# A helical minibinder for a Pedobacter DNA alkylation repair protein

Target, a DNA alkylation repair protein from Pedobacter (possibly one domain of it): MDKRFQFTGCCDQVCGNLFVKTPYFKSKAFEFTEAEAEFVKRTGFVLMAEAAAHLKKEPDETFLAFLPVIEREAYDNRNFVKKASWALRQIGKRNAFLHQHAINML

Starting binder, a 90-residue minibinder: HIIMKKVNETLYEAMDVLVDYMIEKEKQKHGKKSKKAMRKVKKKIRKAKRKLRRRARELRRLKRRASKDQADEIQEEINLVNDFIRALSQ

A model of the two together, with the target as the first chain:
Amino acid sequence: MDKRFQFTGCCDQVCGNLFVKTPYFKSKAFEFTEAEAEFVKRTGFVLMAEAAAHLKKEPDETFLAFLPVIEREAYDNRNFVKKASWALRQIGKRNAFLHQHAINML
Amino acid sequence: HIIMKKVNETLYEAMDVLVDYMIEKEKQKHGKKSKKAMRKVKKKIRKAKRKLRRRARELRRLKRRASKDQADEIQEEINLVNDFIRALSQ
Repeated sequence: MDKRFQFTGCCDQVCGNLFVKTPYFKSKAFEFTEAEAEFVKRTGFVLMAEAAAHLKKEPDETFLAFLPVIEREAYDNRNFVKKASWALRQIGKRNAFLHQHAINML
Repeated sequence: HIIMKKVNETLYEAMDVLVDYMIEKEKQKHGKKSKKAMRKVKKKIRKAKRKLRRRARELRRLKRRASKDQADEIQEEINLVNDFIRALSQ
């Protein structure tokens, strides 16, 4: 039995094992990161990071669109900055093009 | 396909319910759980699971009628629906 399907309270595992598999992961990533509730915004950044890590065939345009949202929505909040930084690192790991864009945003 | 659209809408709603559930569990971790808030979330969970089970049944019926190529795609969707049910069930 795959132990990853047994985790329901771990935001990373829910995002990485369930949410990225839906056709709505992009719209939900924007919706969550733009929400006011701290946990919801954090979930949005986690979803962006997990999408970058798991969805090898997703086009660069998706992650390019996430970058300005990460910059705008993560500002001055320690809880968001940690997950936003992780999302930025995962996007930059995908290839040299996204790596350069992620660096330029900093 | 109407059934696939209904499944996707149900998954979309279930994502929100799962986030609500995680919020209430996070509050418990910090000693701020609310019995009323958790009861409200559990009601949403029961409703979401009932819909997801209905969608799984509909998908299984669709699979029986499907070509081999379509059947594999439908099975992947069934698996995802069941994974959501499992996540909502802890």

Everything said here about structure and binding comes from computation; nothing has been measured at the bench.

The site on the target is largely greasy. Phenylalanines F5, F7, F19, F32 and F39 line it, together with V14 and L18, while Y24, K28 and E31 give one end a more polar character. The binder meets this surface mainly with helix 1. Its N8 and Y12 sit near the target's Y24, M15 reaches the target's F19, T22 and K28, and V19, M22, I23 and E26 gather around the target's F39. The binder's D16 forms a salt bridge with the target's K28. Helix 3 adds F84, which lies against the target's L18, F19 and T22, with L80, D83 and R86 at the edges. This starting binder is the first template, and each candidate is compared with the template of the moment.

1. The first candidate carries three substitutions: V to E at position 19, E to F at position 26 and D to W at position 83. In the template, V19 packs against the target's F19, F32 and F39, E26 lies along F39, and D83 rests on F5. The predicted consequence of the trio: severely weakened binding. The template stays as it is. The model finds no arrangement of this complex it can trust, so there are no new contacts to read. A charged glutamate among phenylalanines is a plausible cause, but the three changes are not separated.

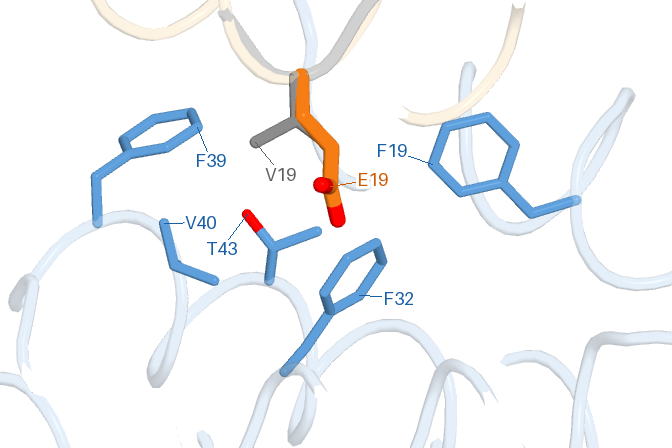
The binder's V to E at position 19, laid onto the earlier design's pose, with the target's F19, F32, F39, V40 and T43. The close-ups each come from a single predicted structure, whose polar contacts are dashed; the text counts only contacts that most of the models share.

2. The next candidate makes one substitution, M to F at position 15 on helix 1. M15 sits against the target's F19, T22 and K28. Should the binder carry this change, its affinity for the target is predicted to fall steeply, and the template is kept. Again no reliable placement emerges. Phenylalanine is as greasy as methionine but stiffer and bulkier, so the likely problem is fit rather than polarity.

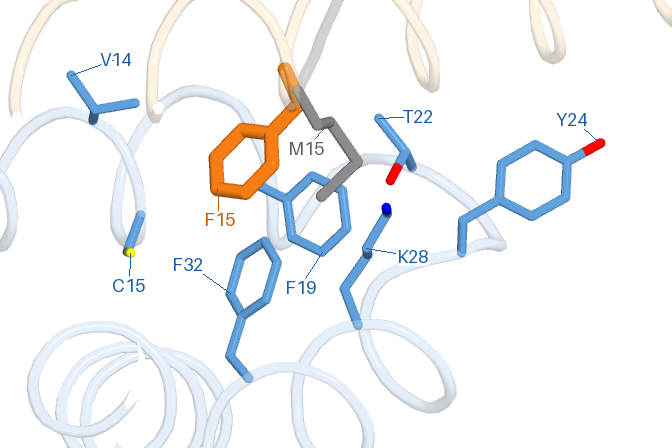
The binder's M to F at position 15, with the target's V14, C15, F19, T22, Y24, K28 and F32.

3. Here I becomes L at position 23, K becomes V at position 25, and E becomes R at position 77. I23 packs on the target's F39, K25 hydrogen-bonds to T8, and E77 has no lasting contact. The triple variant is annotated, by prediction, as affinity-enhancing. All three substitutions enter the template. L23 keeps its hold on F39, V25 gives up the bond to T8, and R77 still touches nothing steadily. Elsewhere, the binder's V19 now reaches the target's V40, and L80 reaches T22. Better greasy packing may explain the gain, though the credit cannot be divided among the three.

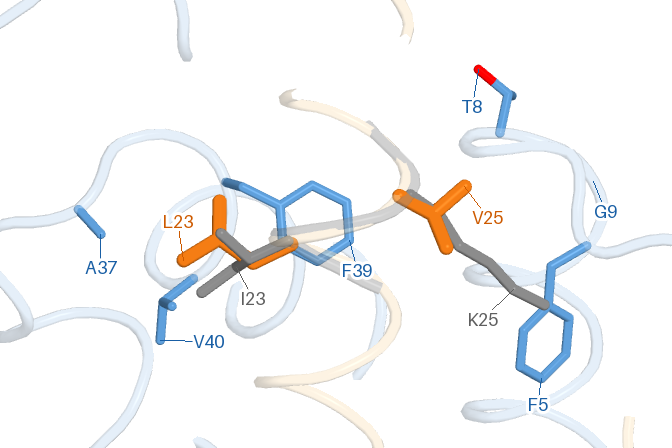
The binder's I to L at position 23 and K to V at position 25, with the target's F5, T8, G9, A37, F39 and V40.

4. This candidate combines N to Q at position 8, M to W at position 22 and A to Q at position 87. N8 touches the target's P23 and Y24, M22 packs on V14 and F39, and A87 makes only light contact with F5 and L18. There is reason to expect that the combination makes binding to the target much weaker, so the template does not change. W22 spreads over F7, C11, V14, F19 and F39, and Q87 finds V14. However, Q8 loses P23, the binder's Y12 loses its hydrogen bond to E31, and the binder's L18 leaves V14. The bulk of tryptophan may disturb its neighbors, although the other two changes could share the blame.

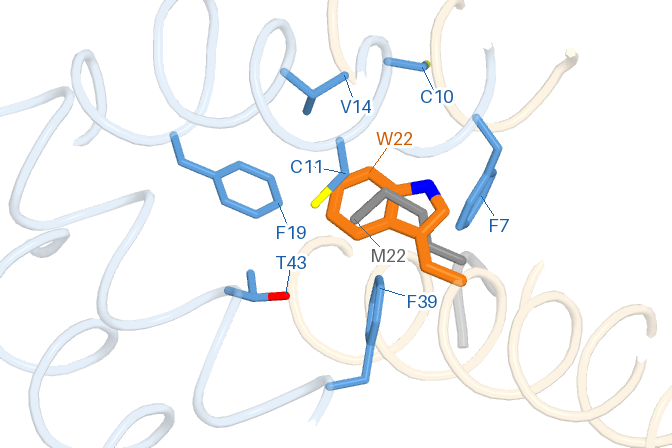
The binder's M to W at position 22, with the target's F7, C10, C11, V14, F19, F39 and T43.

5. Now a single substitution, L to I at position 23, returns that position to its starting residue while V25 and R77 remain. L23 packs on the target's F39. Predicted consequence: weakened binding. The template keeps its leucine. I23 still packs on F39, but the binder's V19 loses the target's V40. The two side chains match in size and greasiness, so the difference probably lies in their shape.

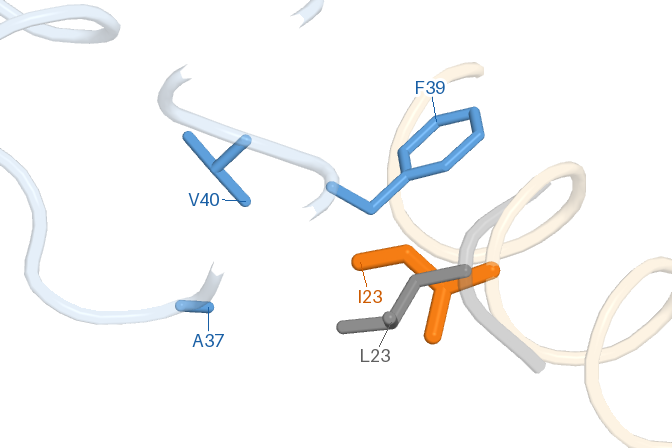
The binder's L to I at position 23, with the target's A37, F39 and V40.

6. Another single substitution follows, N to D at position 8, near the start of helix 1. N8 packs against the target's P23 and Y24. Should the binder carry aspartate here, its affinity for the target is predicted to rise, and D8 joins the template. The listed contacts, P23 and Y24, are the same as before and do not explain the gain. What is new is a negative charge, which may suit a site that also holds lysines.

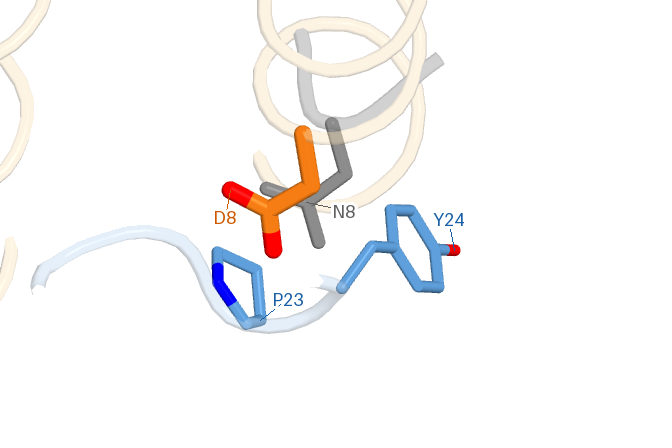
The binder's N to D at position 8, with the target's P23 and Y24.

7. Three substitutions come together: M to V at position 22, F to Y at position 84 and Q to M at position 90. M22 packs on the target's F7, V14 and F39, F84 on L18, F19 and T22, and Q90 only grazes F7 and T8. This variant is annotated, again by prediction, as strongly affinity-lowering, and the template stands. V22 keeps F39 and meets G9 but loses F7 and V14. Y84 gains a hydrogen bond to T22, and M90 packs on F5 and F7. The shorter valine probably fills less of the greasy surface, but its share of the loss is not isolated.

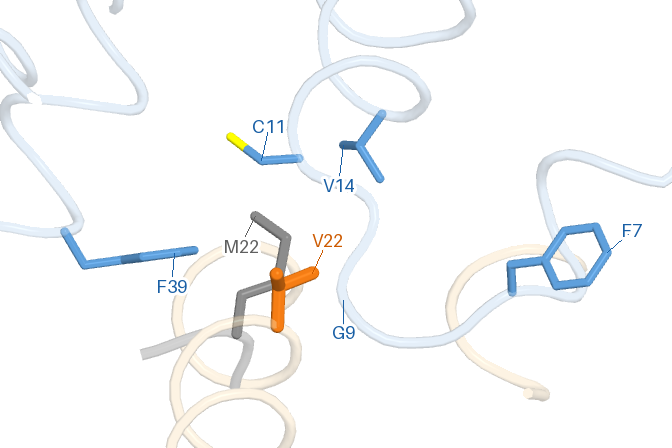
The binder's M to V at position 22, with the target's F7, G9, C11, V14 and F39.

8. The same three positions change again, this time M to Q at 22, F to H at 84 and Q to E at 90. The template's contacts are those just described. There is reason to expect that this set makes binding to the target far weaker, and nothing is carried forward. The model does not settle on a dependable complex. Polar side chains at two greasy contacts, 22 and 84, are the likely trouble, without a way to tell which matters more.

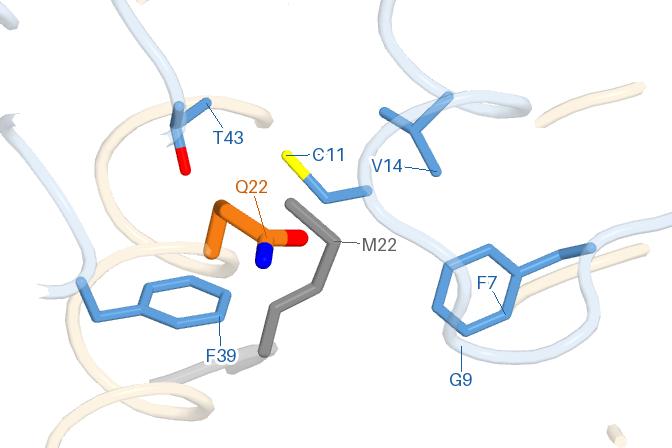
The binder's M to Q at position 22, laid onto the earlier design's pose, with the target's F7, G9, C11, V14, F39 and T43.

9. One substitution is made on helix 3, F to E at position 84. F84 packs on the target's L18, F19 and T22. Predicted consequence: drastically weakened binding, so the template retains F84. No credible docking is recovered. Here the change stands alone, and the inference is simple: a charged side chain is a poor replacement for an aromatic ring facing a leucine and a phenylalanine.

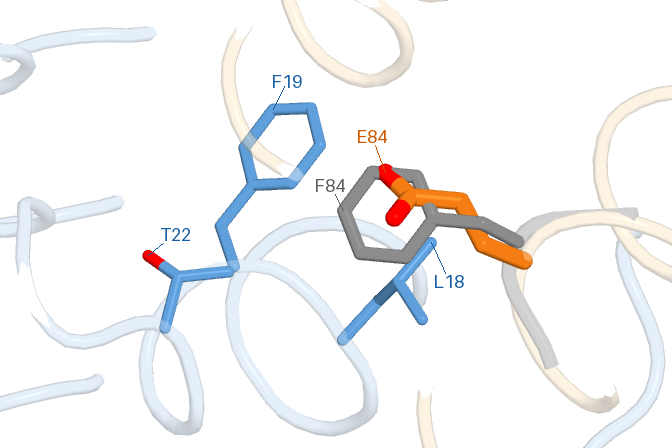
The binder's F to E at position 84, laid onto the earlier design's pose, with the target's L18, F19 and T22.

10. This candidate has D to Q at position 8, Y to D at position 12 and M to F at position 22. D8 packs on the target's P23 and Y24, Y12 packs on Y24 and K28 and hydrogen-bonds to E31, and M22 covers F7, V14 and F39. Should the binder carry all three, its affinity for the target is predicted to fall sharply. The template is unchanged, and the complex cannot be placed with confidence. Swapping Y12's broad side chain for a small charged one probably costs packing, but the trial does not single it out.

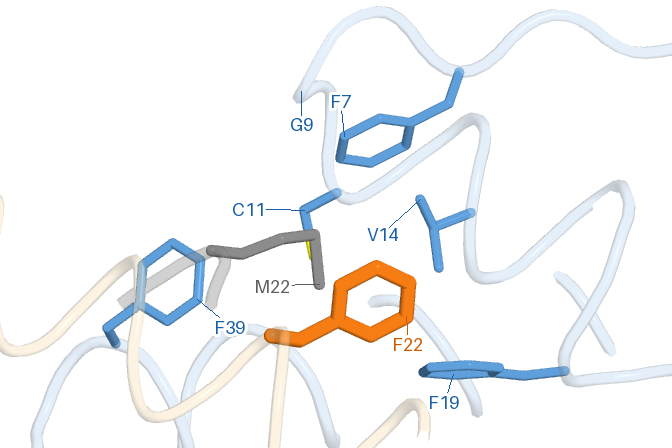
The binder's M to F at position 22, laid onto the earlier design's pose, with the target's F7, G9, C11, V14, F19 and F39.

11. A single substitution, A to R at position 87, comes next on helix 3. A87 is small and only brushes the target's F7 and L18. The variant is annotated as affinity-lowering in the predictions, and alanine stays. R87 does pack on L18, so the contacts alone do not account for the drop. A long, charged side chain may simply be unwelcome beside such greasy residues.

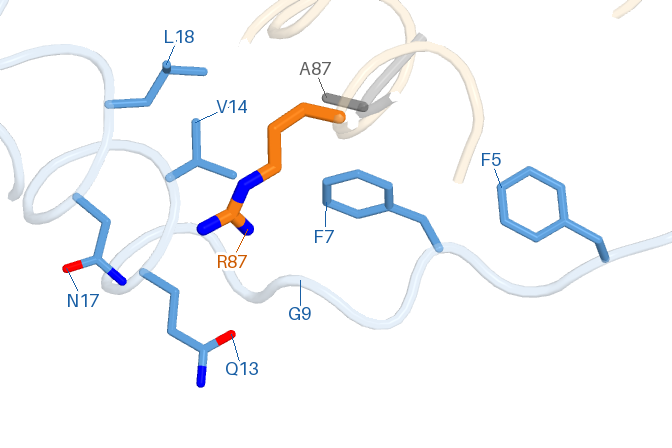
The binder's A to R at position 87, with the target's F5, F7, G9, Q13, V14, N17 and L18.

12. Position 12 changes alone, from Y to L. Y12 packs on the target's Y24 and K28 and hydrogen-bonds to E31. There is reason to expect that this substitution makes binding to the target stronger, and L12 enters the template. L12 keeps Y24 and K28 but gives up the bond to E31. Around it, the binder's D8 gains a hydrogen bond to Y24, while L11 and M15 now pack on Y24; D8 leaves P23 and M15 leaves T22. A compact, greasy leucine may let its neighbors close in on Y24.

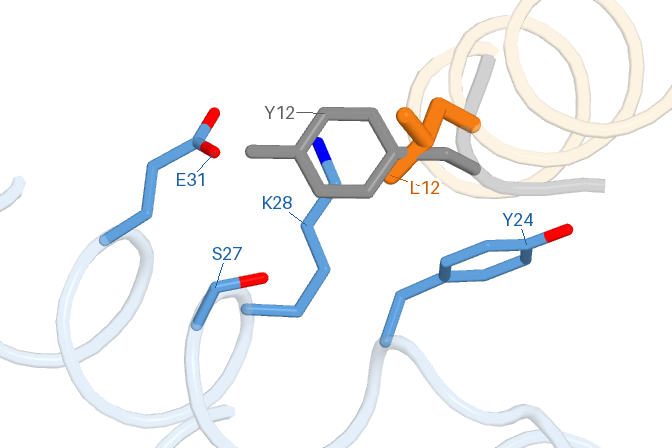
The binder's Y to L at position 12, with the target's Y24, S27, K28 and E31.

13. The candidate combines D to N at position 8, G to K at position 31 and R to K at position 77. D8 packs on and hydrogen-bonds to the target's Y24, G31 lies clear of the target, and R77 just skims P23 and Y24. Predicted consequence: greatly weakened binding, with the template kept. N8 holds the same contacts as D8, and K31 and K77 add little. Elsewhere, the binder's D83 loses a salt bridge with the target's K21. The lost negative charge at position 8 may matter too, but the three changes are entangled.

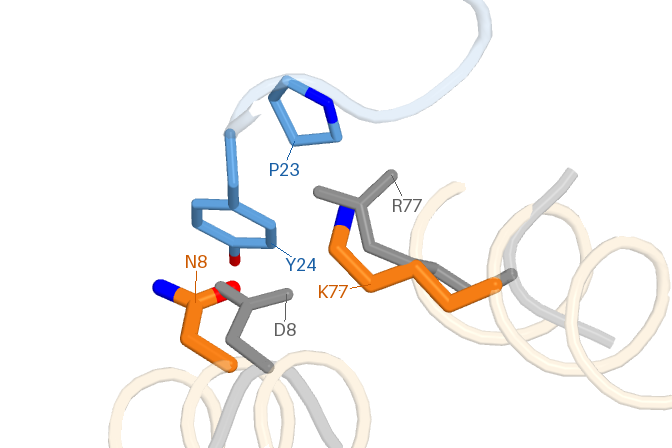
The binder's D to N at position 8 and R to K at position 77, with the target's P23 and Y24.

14. Three helix 1 positions change: L to D at 12, D to Q at 16 and M to W at 22. L12 packs on the target's Y24 and K28, D16 has its salt bridge with K28, and M22 packs on C11, V14 and F39. Should the binder carry these, its affinity for the target is predicted to drop heavily, and the template remains. D12 takes over a salt bridge with K28, Q16 keeps only a hydrogen bond to it, and W22 adds F19. Meanwhile the binder's D8, L11 and M15 lose their contacts with Y24. Replacing a greasy leucine with a charge may loosen that cluster, though this is one change of three.

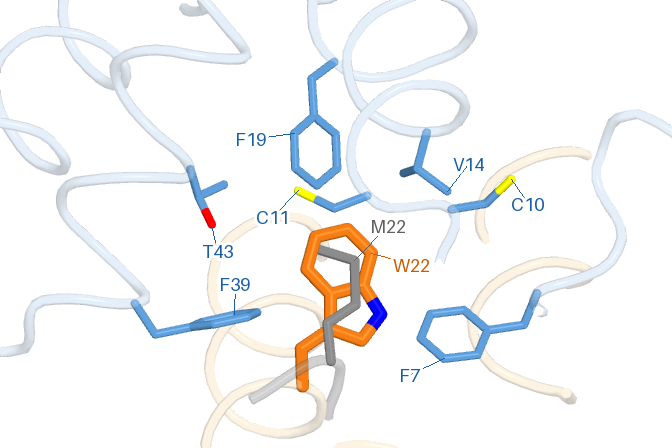
The binder's M to W at position 22, with the target's F7, C10, C11, V14, F19, F39 and T43.

15. Here L becomes G at position 12, L becomes I at position 23, and R becomes K at position 77. L12 packs on the target's Y24 and K28, L23 on F39, and R77 skims P23 and Y24. The variant is annotated, as a prediction, as strongly affinity-lowering, and none of it is adopted. G12 scarcely meets Y24 or K28, I23 shifts to V40, and the binder's D8, L11 and M15 again lose their contacts with Y24. Glycine has no side chain to pack, a likely contributor among the three.

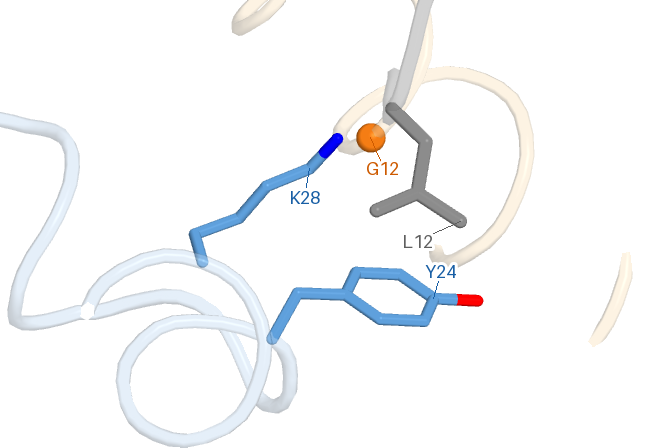
The binder's L to G at position 12, with the target's Y24 and K28.

16. One substitution is made at position 8, D to M. D8 packs on and hydrogen-bonds to the target's Y24. There is reason to expect that methionine makes binding to the target much weaker, so D8 stays. The model gives no placement worth reading. Methionine carries no charge and is poorly suited to hydrogen bonding, which probably explains why it cannot stand in for aspartate.

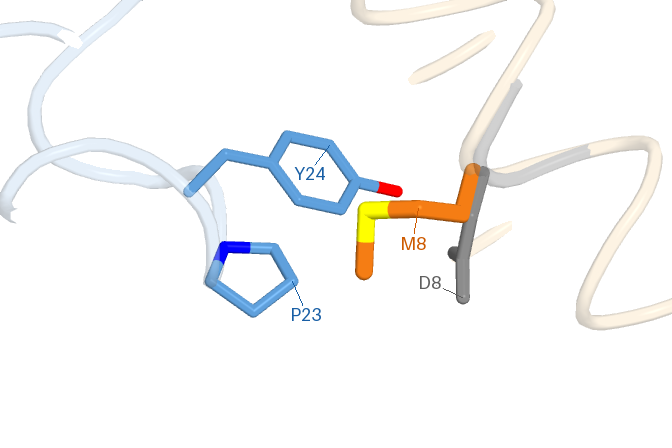
The binder's D to M at position 8, laid onto the earlier design's pose, with the target's P23 and Y24.

The best design is therefore the template reached with Y to L at position 12. It differs from the start by D8, L12, L23, V25 and R77, and its predicted binding is far better than the starting binder's, with a confidently modelled interface.

Final binder: HIIMKKVDETLLEAMDVLVDYMLEVEKQKHGKKSKKAMRKVKKKIRKAKRKLRRRARELRRLKRRASKDQADEIQERINLVNDFIRALSQ

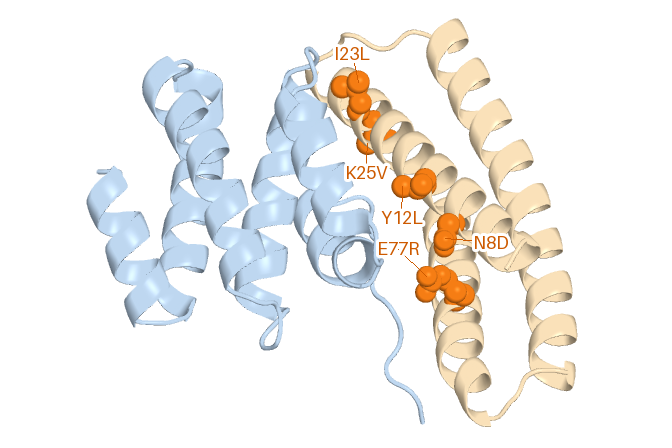
The whole final complex, with the target in pale blue, the binder in pale orange and the side chains that differ from the start as orange spheres.

What does this target want from a binder? The predictions favor a greasy helix 1 with charge kept to its edge. At the Y24 end, they favor aspartate at position 8: it improves on asparagine, and methionine fails there alone. Leucine suits position 12, beating tyrosine; aspartate and glycine appear only in losing combinations. M15 should stay, since phenylalanine fails alone. D16 offers a salt bridge to the target's K28, but its worth is untested in isolation.

Around the target's F39, leucine is favored over isoleucine at position 23. Methionine is the safe choice at position 22, where valine, glutamine, phenylalanine and tryptophan all sit in losing candidates, though never alone. V19 is best left greasy, with the same caution. On helix 3, F84 should remain aromatic and free of charge: glutamate fails alone, while tyrosine and histidine are tested only in company. Small A87 is favored over arginine. The value of V25 and R77 remains unresolved.

The main things to avoid are charge facing the target's phenylalanines, and bulk added for its own sake. More contact is not always better: tryptophan at position 22 touches more of the target, yet both candidates carrying it are predicted to bind far worse.